Reading the interface of a nanobody against a DUF2203 protein

The target, a DUF2203 family protein from Paenibacillus: MNRRFFTPREANELLPFIREDIVRLQKTKREFVEIALKLREMRITHEQASKEPPEDDLFQMEASMEFLQMEAKTLSDSIRLKGAELKDVDHGLVDFPARINGEEVLLCWKQGEERIEFYHGRDDGFRGRRPIPEGLE

The starting binder, a nanobody: EVQLVESGGGVVQPGGSLRLSCVASRIAIVDRIIAWYRQTPGNQRDWLATIGLFMDPNYADSVKGRFTVSRDNAKNTVYLQMNSLRPEDTALYYCRDERSDYWGQGTLVTVSS

A model of the two together, with the target as the first chain:
């Protein structure tokens, strides 16, 4: 896979599009999880009553989940094709490969932050992030 | 209330493979982020891999290309496939639900000749 390396400016220029993808992906995930949990609960209930689940309802739920999974793949692919790395859907954590002082690092953004101001090493994660040095942008 | 149970550890020769399992109870894993860690005596737990719904798996550099994390929602289980094992992979391996701070008991992996 060709890896794109970002300056902080380049990553920040993508941020509005990343935000849109993240919000849509979060909605898609909530809908998928809601159906998945409902399906699990429905199957437990029918097993306890020794009854078969309604066939039409099962089919519609499974079809909806397949559609949502296709939507999610489109959105996750959109983020990856921009060169970003999605690290947490629910919290909206997105990393951008970069080089600072010749070292490969990840510029780090969390949803709710106005711009990208932090970075970390690949193994350091969000908890180990540091402010981007002044003047790099 | 979340309970995670790791299994699949054992003794293996260098270059060998093992598959670890992390079985969850009292929760459905479909909406959870599950991570694998390992620990040697006297050291911090090291993060290895993370998997969540609709995101690419993520790996520490030390295991990238050798370890693969996967999930099976129907079995409520996350797996860690470990290939090309080295003596330095000897550790107690844990899975963790990142939201709830619950850890499993761990499963021991020993890589030795």
């Amino acid at each position: 896979m060709n890896r794109r390396f970002f300056t902080p400016r380049e990553a920040n220029e993508l941020l509005p599009f990343i935000r849109e993808d993240i919000v849509r992906l979060q909605k898609t995930k909530r809908e998928f999880v809601e159906i998945a949990l409902k399906l699990r609960e429905m199957r437990i209930t029918h097993e306890q009553a020794s009854k078969e689940p309604p066939e039409d309802d099962l089919f519609q739920m499974e079809a909806s989940m397949e559609f949502l999974q296709m939507e999610a793949k489109t959105l996750s692919d959109s983020i990856r094709l921009k060169g970003a790395e999605l690290k947490d859907v629910d919290h909206g954590l997105v990393d951008f490969p970069a080089r600072i002082n010749g070292e490969e690092v990840l510029l780090c953004w969390k949803q709710g932050e106005e711009r990208i101001e932090f970075y970390h090493g690949r193994d350091d994660g969000f908890r180990g992030r540091r402010p981007i040095p002044e003047g790099l942008e | 209330e979340v309970q995670l149970v790791e299994s699949g550890g054992g003794v293996v020769q260098p270059g060998g493979s093992l598959r670890l399992s992390c079985v969850a109870s009292r929760i459905a894993i479909v909406d959870r982020i599950i991570a694998w860690y390992r620990q040697t005596p006297g050291n911090q737990r090291d993060w290895l891999a993370t998997i969540g719904l609709f995101m690419d798996p993520n790996y520490a550099d030390s295991v990238k290309g050798r370890f693969t994390v996967s999930r099976d929602n129907a079995k409520n289980t996350v797996y860690l496939q470990m290939n090309s094992l080295r003596p330095e992979d000897t550790a107690l391996y844990y899975c963790r639900d990142e939201r709830s701070d619950y850890w499993g008991q761990g499963t021991l992996v020993t890589v030795s000749s």

The site on the target includes a helical surface bearing L25, K29, F32, V33, A36, R40, A72 and R80, and a stretch of strand and loop from L86 to D90. Residues are numbered sequentially along each chain, not by an antibody scheme. Every structure and outcome here is a computed prediction, untested by experiment. Each candidate makes replacements in the baseline, the best binder so far.

Q: How does A28E/D31L stack up against the baseline on predicted binding?

A: Far behind it. In the baseline's CDR1, A28 rests against target R40 and D31 against target V33. Glutamate near arginine and leucine near valine sound well matched, but the candidate has no reliable placement on the target, so contacts cannot explain the loss.

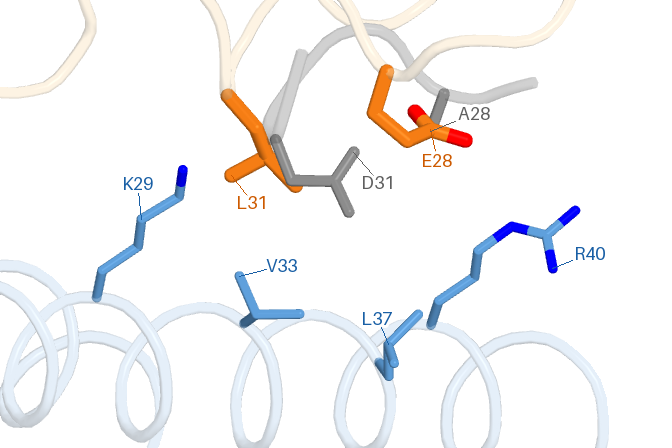
A28E/D31L near target K29, V33, L37 and R40, with old side chains gray, new ones orange and target residues blue. These views use one predicted model apiece and draw its polar contacts as dashes; the text goes by what most predictions agree on, which may be fewer bonds.

Q: Does V30H/L53Y cost us anything in predicted binding?

A: Yes, a great deal. In CDR1, V30 lies against target F32 and A36, whereas H30 finds no lasting partner. In CDR2, L53 touches target K29 and F32; Y53 keeps K29 but trades F32 for V33. The binder docks differently, perhaps because these larger, more polar side chains suit the nonpolar patch poorly.

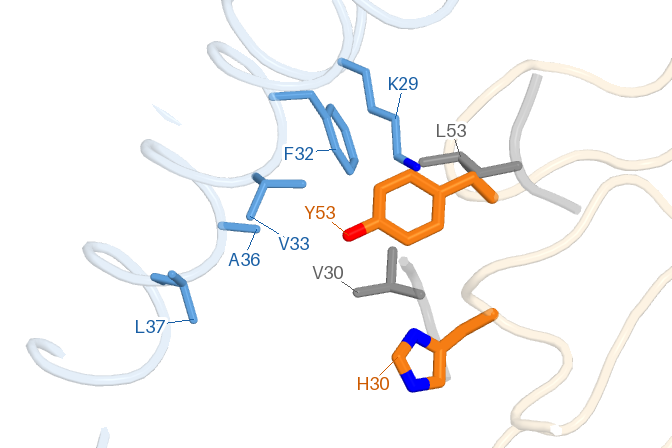
V30H/L53Y with target K29, F32, V33 and A36.

Q: Is V30A/F54Y likely to be harmful to binding?

A: Yes, it is predicted to be very harmful. The binder's F54, in CDR2, nestles among target L25, K29, F32, Q69 and A72. Tyrosine adds a hydroxyl that may be costly to bury there, while alanine shortens the side chain facing target F32 and A36. No dependable complex emerges, and either replacement could be responsible.

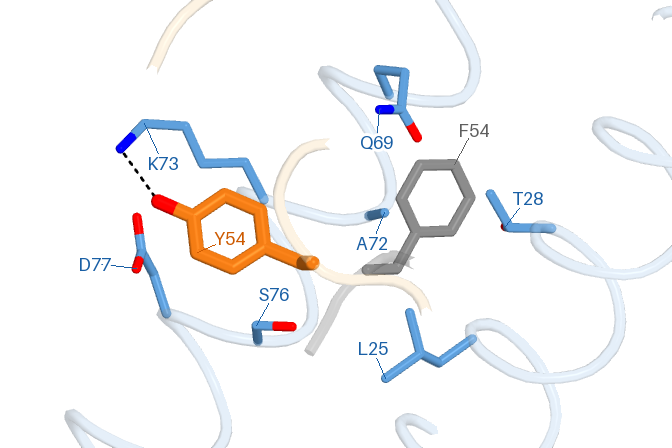
F54Y with target L25, T28, Q69 and A72.

Q: What happens to predicted binding if we go with L53Y/N58E?

A: It gets much weaker. Y53 touches target F32 but no longer K29. In CDR2, N58 lay against target K87, and E58 instead forms a salt bridge with target R80. The binder shifts: its D31 leaves target V33 and pairs with K29, and its V30 loses target F32 and A36. The new salt bridges apparently cannot make up for the lost packing.

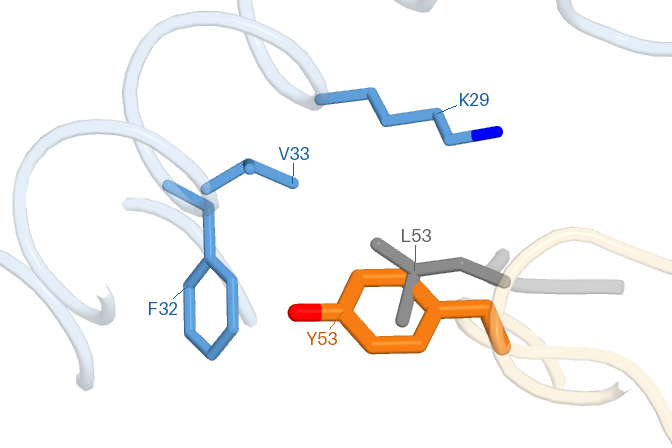
L53Y with target K29, F32 and V33.

Q: Does I29V/M55I make this nanobody a weaker binder of the target?

A: No, it is predicted to be a stronger one, and it becomes the baseline. Binder position 29, in CDR1, has no regular target contact before or after. In CDR2, M55 spanned target L86 through V89, while I55 concentrates on L86 and K87. The binder's D31 also gains a salt bridge with target K29, though it comes near the like-charged target D90. The stiffer, branched isoleucine may sit better against the strand, but its effect cannot be separated from that of I29V.

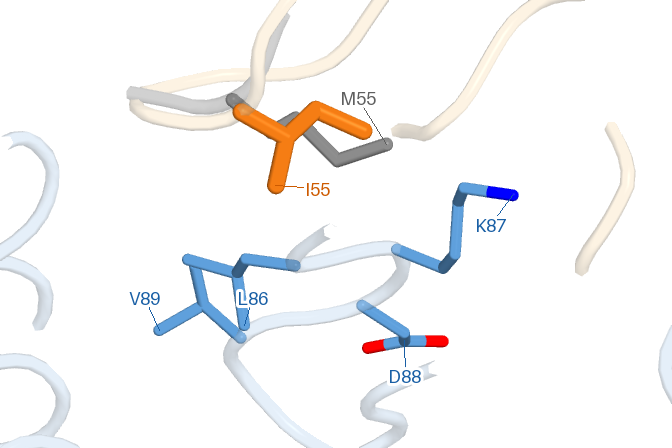
M55I with target L86, K87, D88 and V89.

Q: Does I55M/P57D reduce the binder's predicted affinity?

A: Yes, sharply. The restored methionine only grazes target L86, K87 and V89, where isoleucine sat firmly against the first two. Neither P57 nor D57 holds a target contact, but removing proline could loosen CDR2, so methionine alone cannot be blamed.

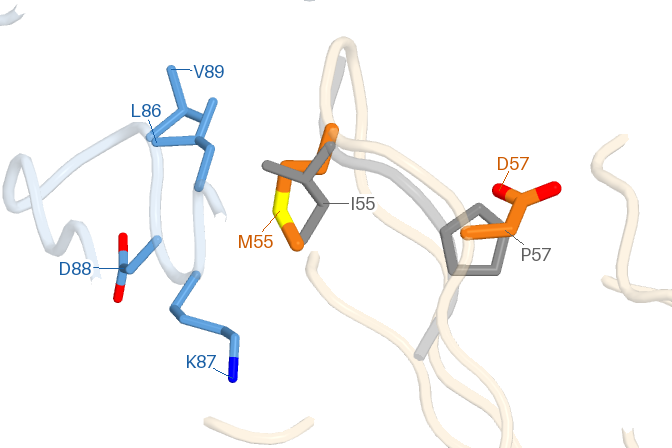
I55M/P57D with target L86, K87, D88 and V89.

Q: Where does I55Y/Y59D stand against the baseline on predicted binding?

A: Far behind it. A large ring replaces the isoleucine against target L86 and K87, and a small acid replaces Y59, a CDR2 residue that just brushes target R122. Crowding at the strand is plausible, but the candidate's placement is too uncertain to show it.

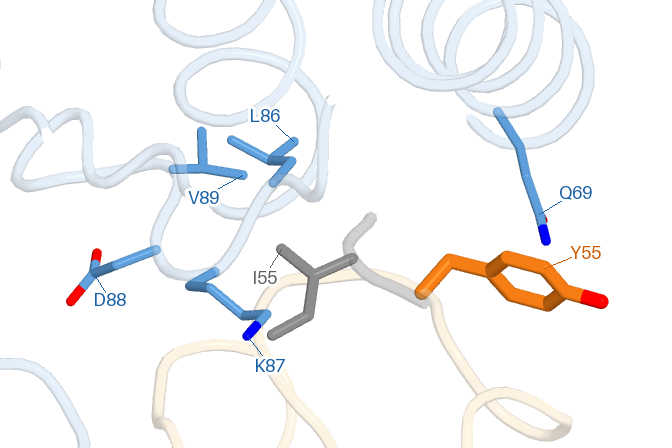
I55Y, laid onto the earlier design's pose, with target L86, K87, D88 and V89.

Q: Does I33F/N58Q cost any predicted binding?

A: Yes, much is lost. In this baseline, I33 of CDR1 leans on target D88, and N58 hydrogen-bonds to target R122. Phenylalanine adds bulk and glutamine moves the amide farther out, so either might spoil the fit. No trustworthy arrangement is found to settle the matter.

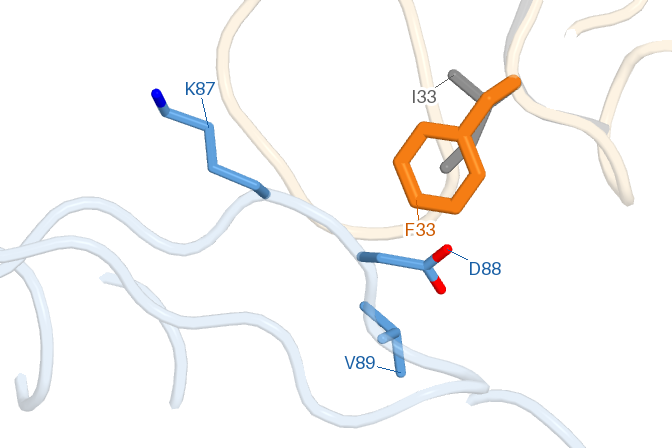
I33F, laid onto the earlier design's pose, with target K87, D88 and V89.

Q: Is F54Y/D56Q likely to harm binding?

A: Yes, severely, by prediction. D56 in CDR2 forms a salt bridge with target R80, which neutral glutamine cannot reproduce. Tyrosine again brings a hydroxyl to the pocket around target L25, F32 and A72. The binder finds no convincing position, and the two effects remain entangled.

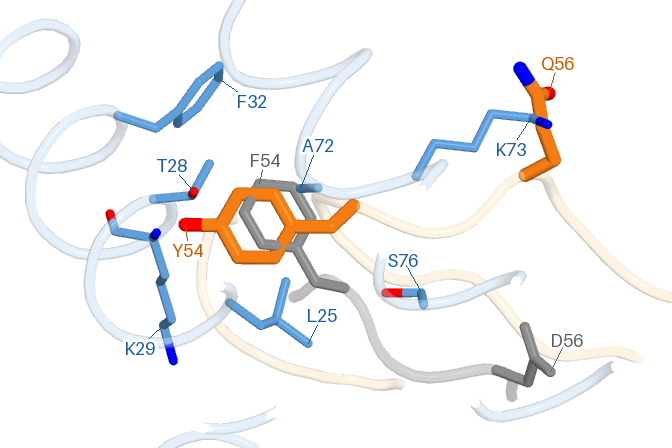
F54Y/D56Q with target L25, K29, F32, A72 and S76.

Q: What happens to predicted binding with D31Q/Y59W?

A: It falls a long way. Q31 keeps the contact with target V33 and removes the like-charge encounter with target D90, but gives up the salt bridge to target K29. W59 loses the faint touch of Y59 on target R122. The salt bridge may be worth more than the repulsion costs, although the bulky tryptophan could also matter.

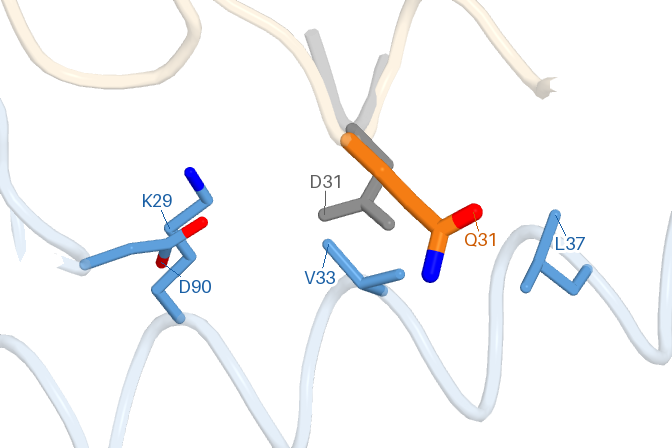
D31Q with target K29, V33, L37 and D90.

Q: Does A28K/D56F make the nanobody a weaker binder?

A: Yes, far weaker in the prediction. The binder's A28 now only skims target L37, and lysine would put a positive charge in the neighborhood of target R40. Phenylalanine removes the acid that pairs with target R80. Both are plausible liabilities, but there is no reliable complex in which to check them.

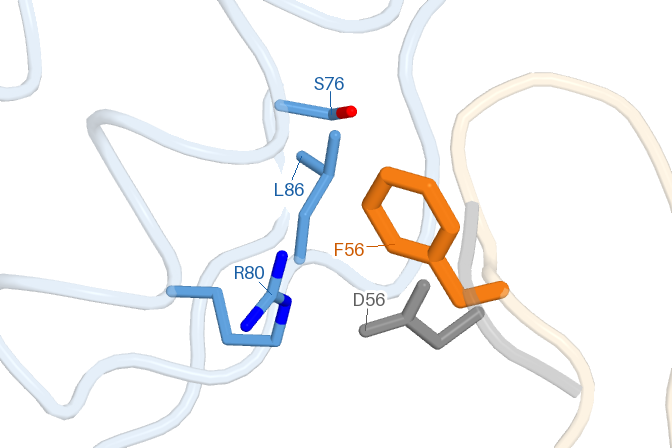
D56F, laid onto the earlier design's pose, with target S76, R80 and L86.

Q: Does V30I/F54Y reduce the expected affinity?

A: Yes, greatly. Isoleucine adds just one carbon to the side chain facing target F32 and A36, yet the docking is again unresolved. F54Y has now met this result with three different companions. That casts suspicion on a hydroxyl in the pocket by target L25 and A72, though F54Y is never tested alone.

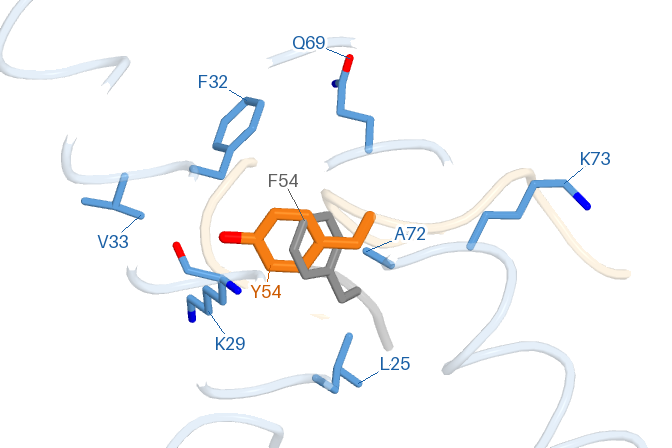
F54Y with target L25, K29, F32, Q69 and A72.

Q: How does V30F/L53F compare with the baseline on predicted binding?

A: It falls behind. F53 preserves leucine's contacts with target K29 and F32, but F30 only grazes F32 and loses valine's contact with target A36. The binder adopts another orientation, suggesting that this patch is selective for shape as well as nonpolar character.

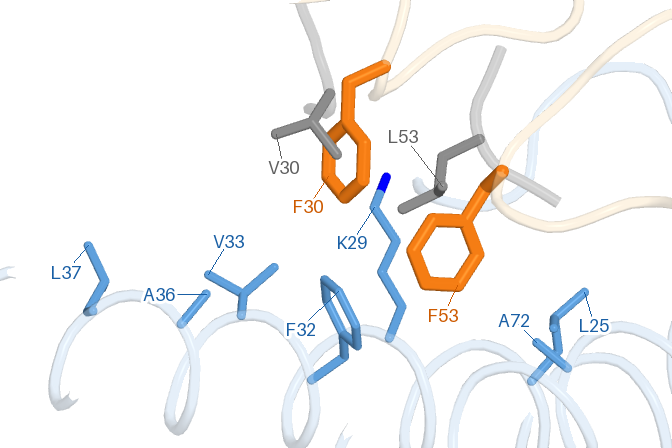
V30F/L53F with target K29, F32, V33 and A36.

Q: Does I33T/L53F cost us predicted binding?

A: Yes, heavily. Threonine puts a smaller, polar group where I33 meets target D88, and phenylalanine enlarges the residue against target K29 and F32. No credible placement results. The previous candidate still docked with F53, which hints at a role for I33T without isolating it.

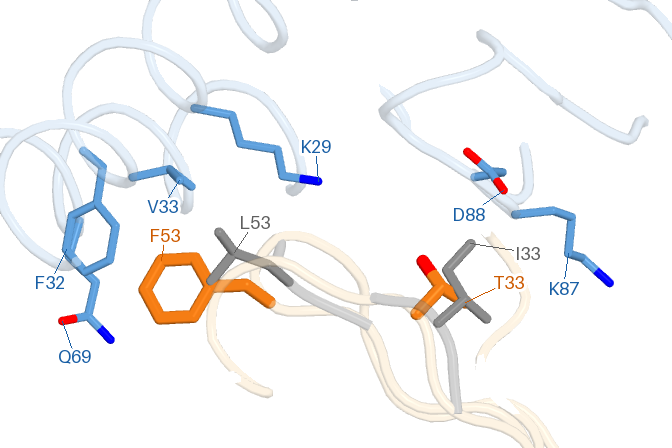
I33T/L53F with target K29, F32, K87 and D88.

Q: Is G52R/N58K likely to be harmful to binding?

A: No, it is predicted to be beneficial, and it becomes the baseline. G52 in CDR2 had no steady partner, whereas R52 forms a salt bridge with target D88. K58 gives up the hydrogen bond to target R122 and gains no lasting contact. Elsewhere, the binder's I27 gains a backbone hydrogen bond to target R40, F54 reaches target T28, and I55 takes over from I33 against target D88. Like-charge encounters of binder K64 with target R3 and binder R96 with target R127 disappear. The new salt bridge is an appealing explanation, but the replacements share the credit.

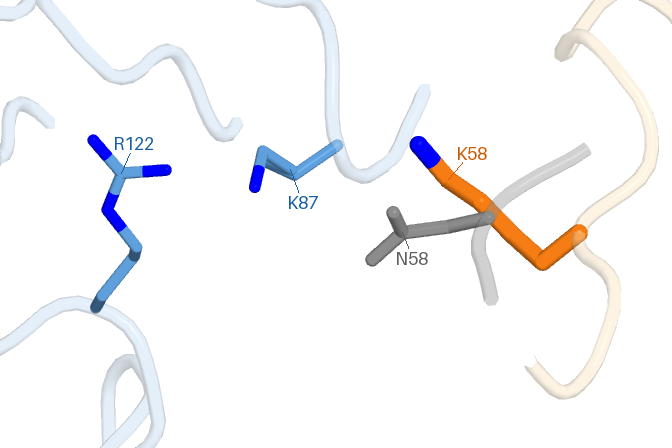
N58K with target K87 and R122.

Q: What happens to predicted binding if we choose F54W/I55V?

A: It gets much weaker. W54 touches the same target residues as F54: L25, T28, K29, F32 and A72. The shorter V55 touches only target K87, whereas I55 now covers L86, D88 and V89. The binder's D31 also loses its salt bridge to target K29. Thinner packing at the strand may be the cause, or the larger ring may nudge the binder out of place.

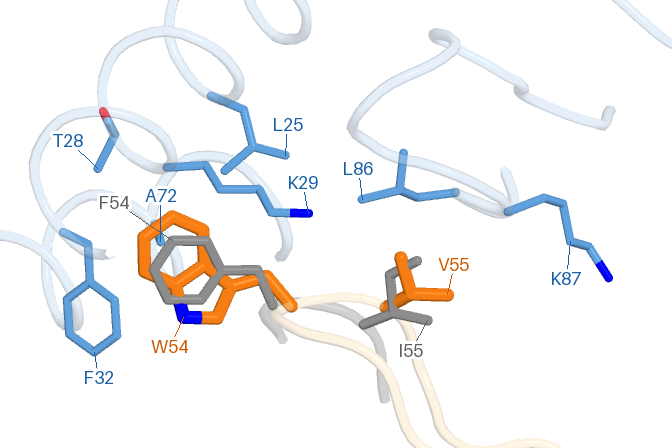
F54W/I55V with target L25, K29, F32, A72, L86 and K87.

Q: Does R52L/F54L make this a weaker binder?

A: Yes, it is expected to be far weaker. Leucine at binder position 52 cannot form a salt bridge with target D88, and at 54 it offers less surface than phenylalanine to the pocket around target L25, F32 and A72. No dependable docking remains, so the loss cannot be divided between them.

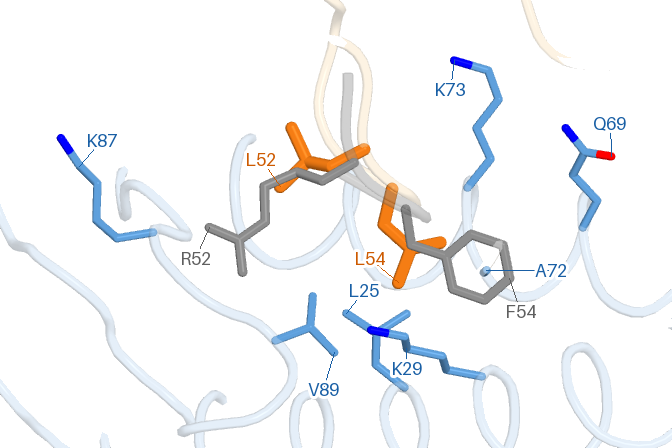
R52L/F54L with target L25, K29, A72, K87 and V89.

The best design overall carries I29V/G52R/M55I/N58K. It is predicted to bind far better than the start, with a confidently modelled interface.

Its sequence: EVQLVESGGGVVQPGGSLRLSCVASRIAVVDRIIAWYRQTPGNQRDWLATIRLFIDPKYADSVKGRFTVSRDNAKNTVYLQMNSLRPEDTALYYCRDERSDYWGQGTLVTVSS

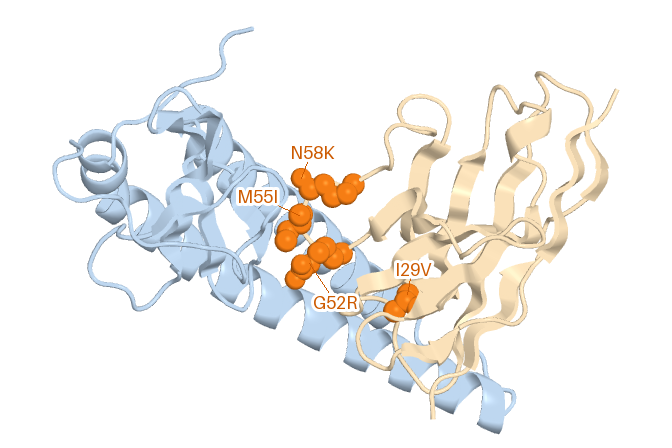
The whole final complex, with the target pale blue, the binder pale orange and side chains that differ from the start as orange spheres.

The predictions favor a closely fitted nonpolar core supplied by CDR1 and CDR2. That means a compact valine at binder position 30 against target F32 and A36, leucine at 53 against target K29 and F32, phenylalanine at 54 among target L25, T28, K29, F32 and A72, and isoleucine at 55 along target L86, D88 and V89.

Around that core, they favor complementary charges: aspartate at binder position 31 for target K29 and arginine at 52 for target D88. The binder's D56, which pairs with target R80 in earlier baselines, also seems worth keeping. At the edge, target R40 meets binder I27 through a backbone hydrogen bond and rests against framework N76.

The predictions disfavor rings at binder positions 30 and 53, tyrosine or a change of size at 54, a shorter or bulkier side chain at 55, and removal of those charges. Because all replacements come in pairs, these preferences are inferred from patterns across candidates.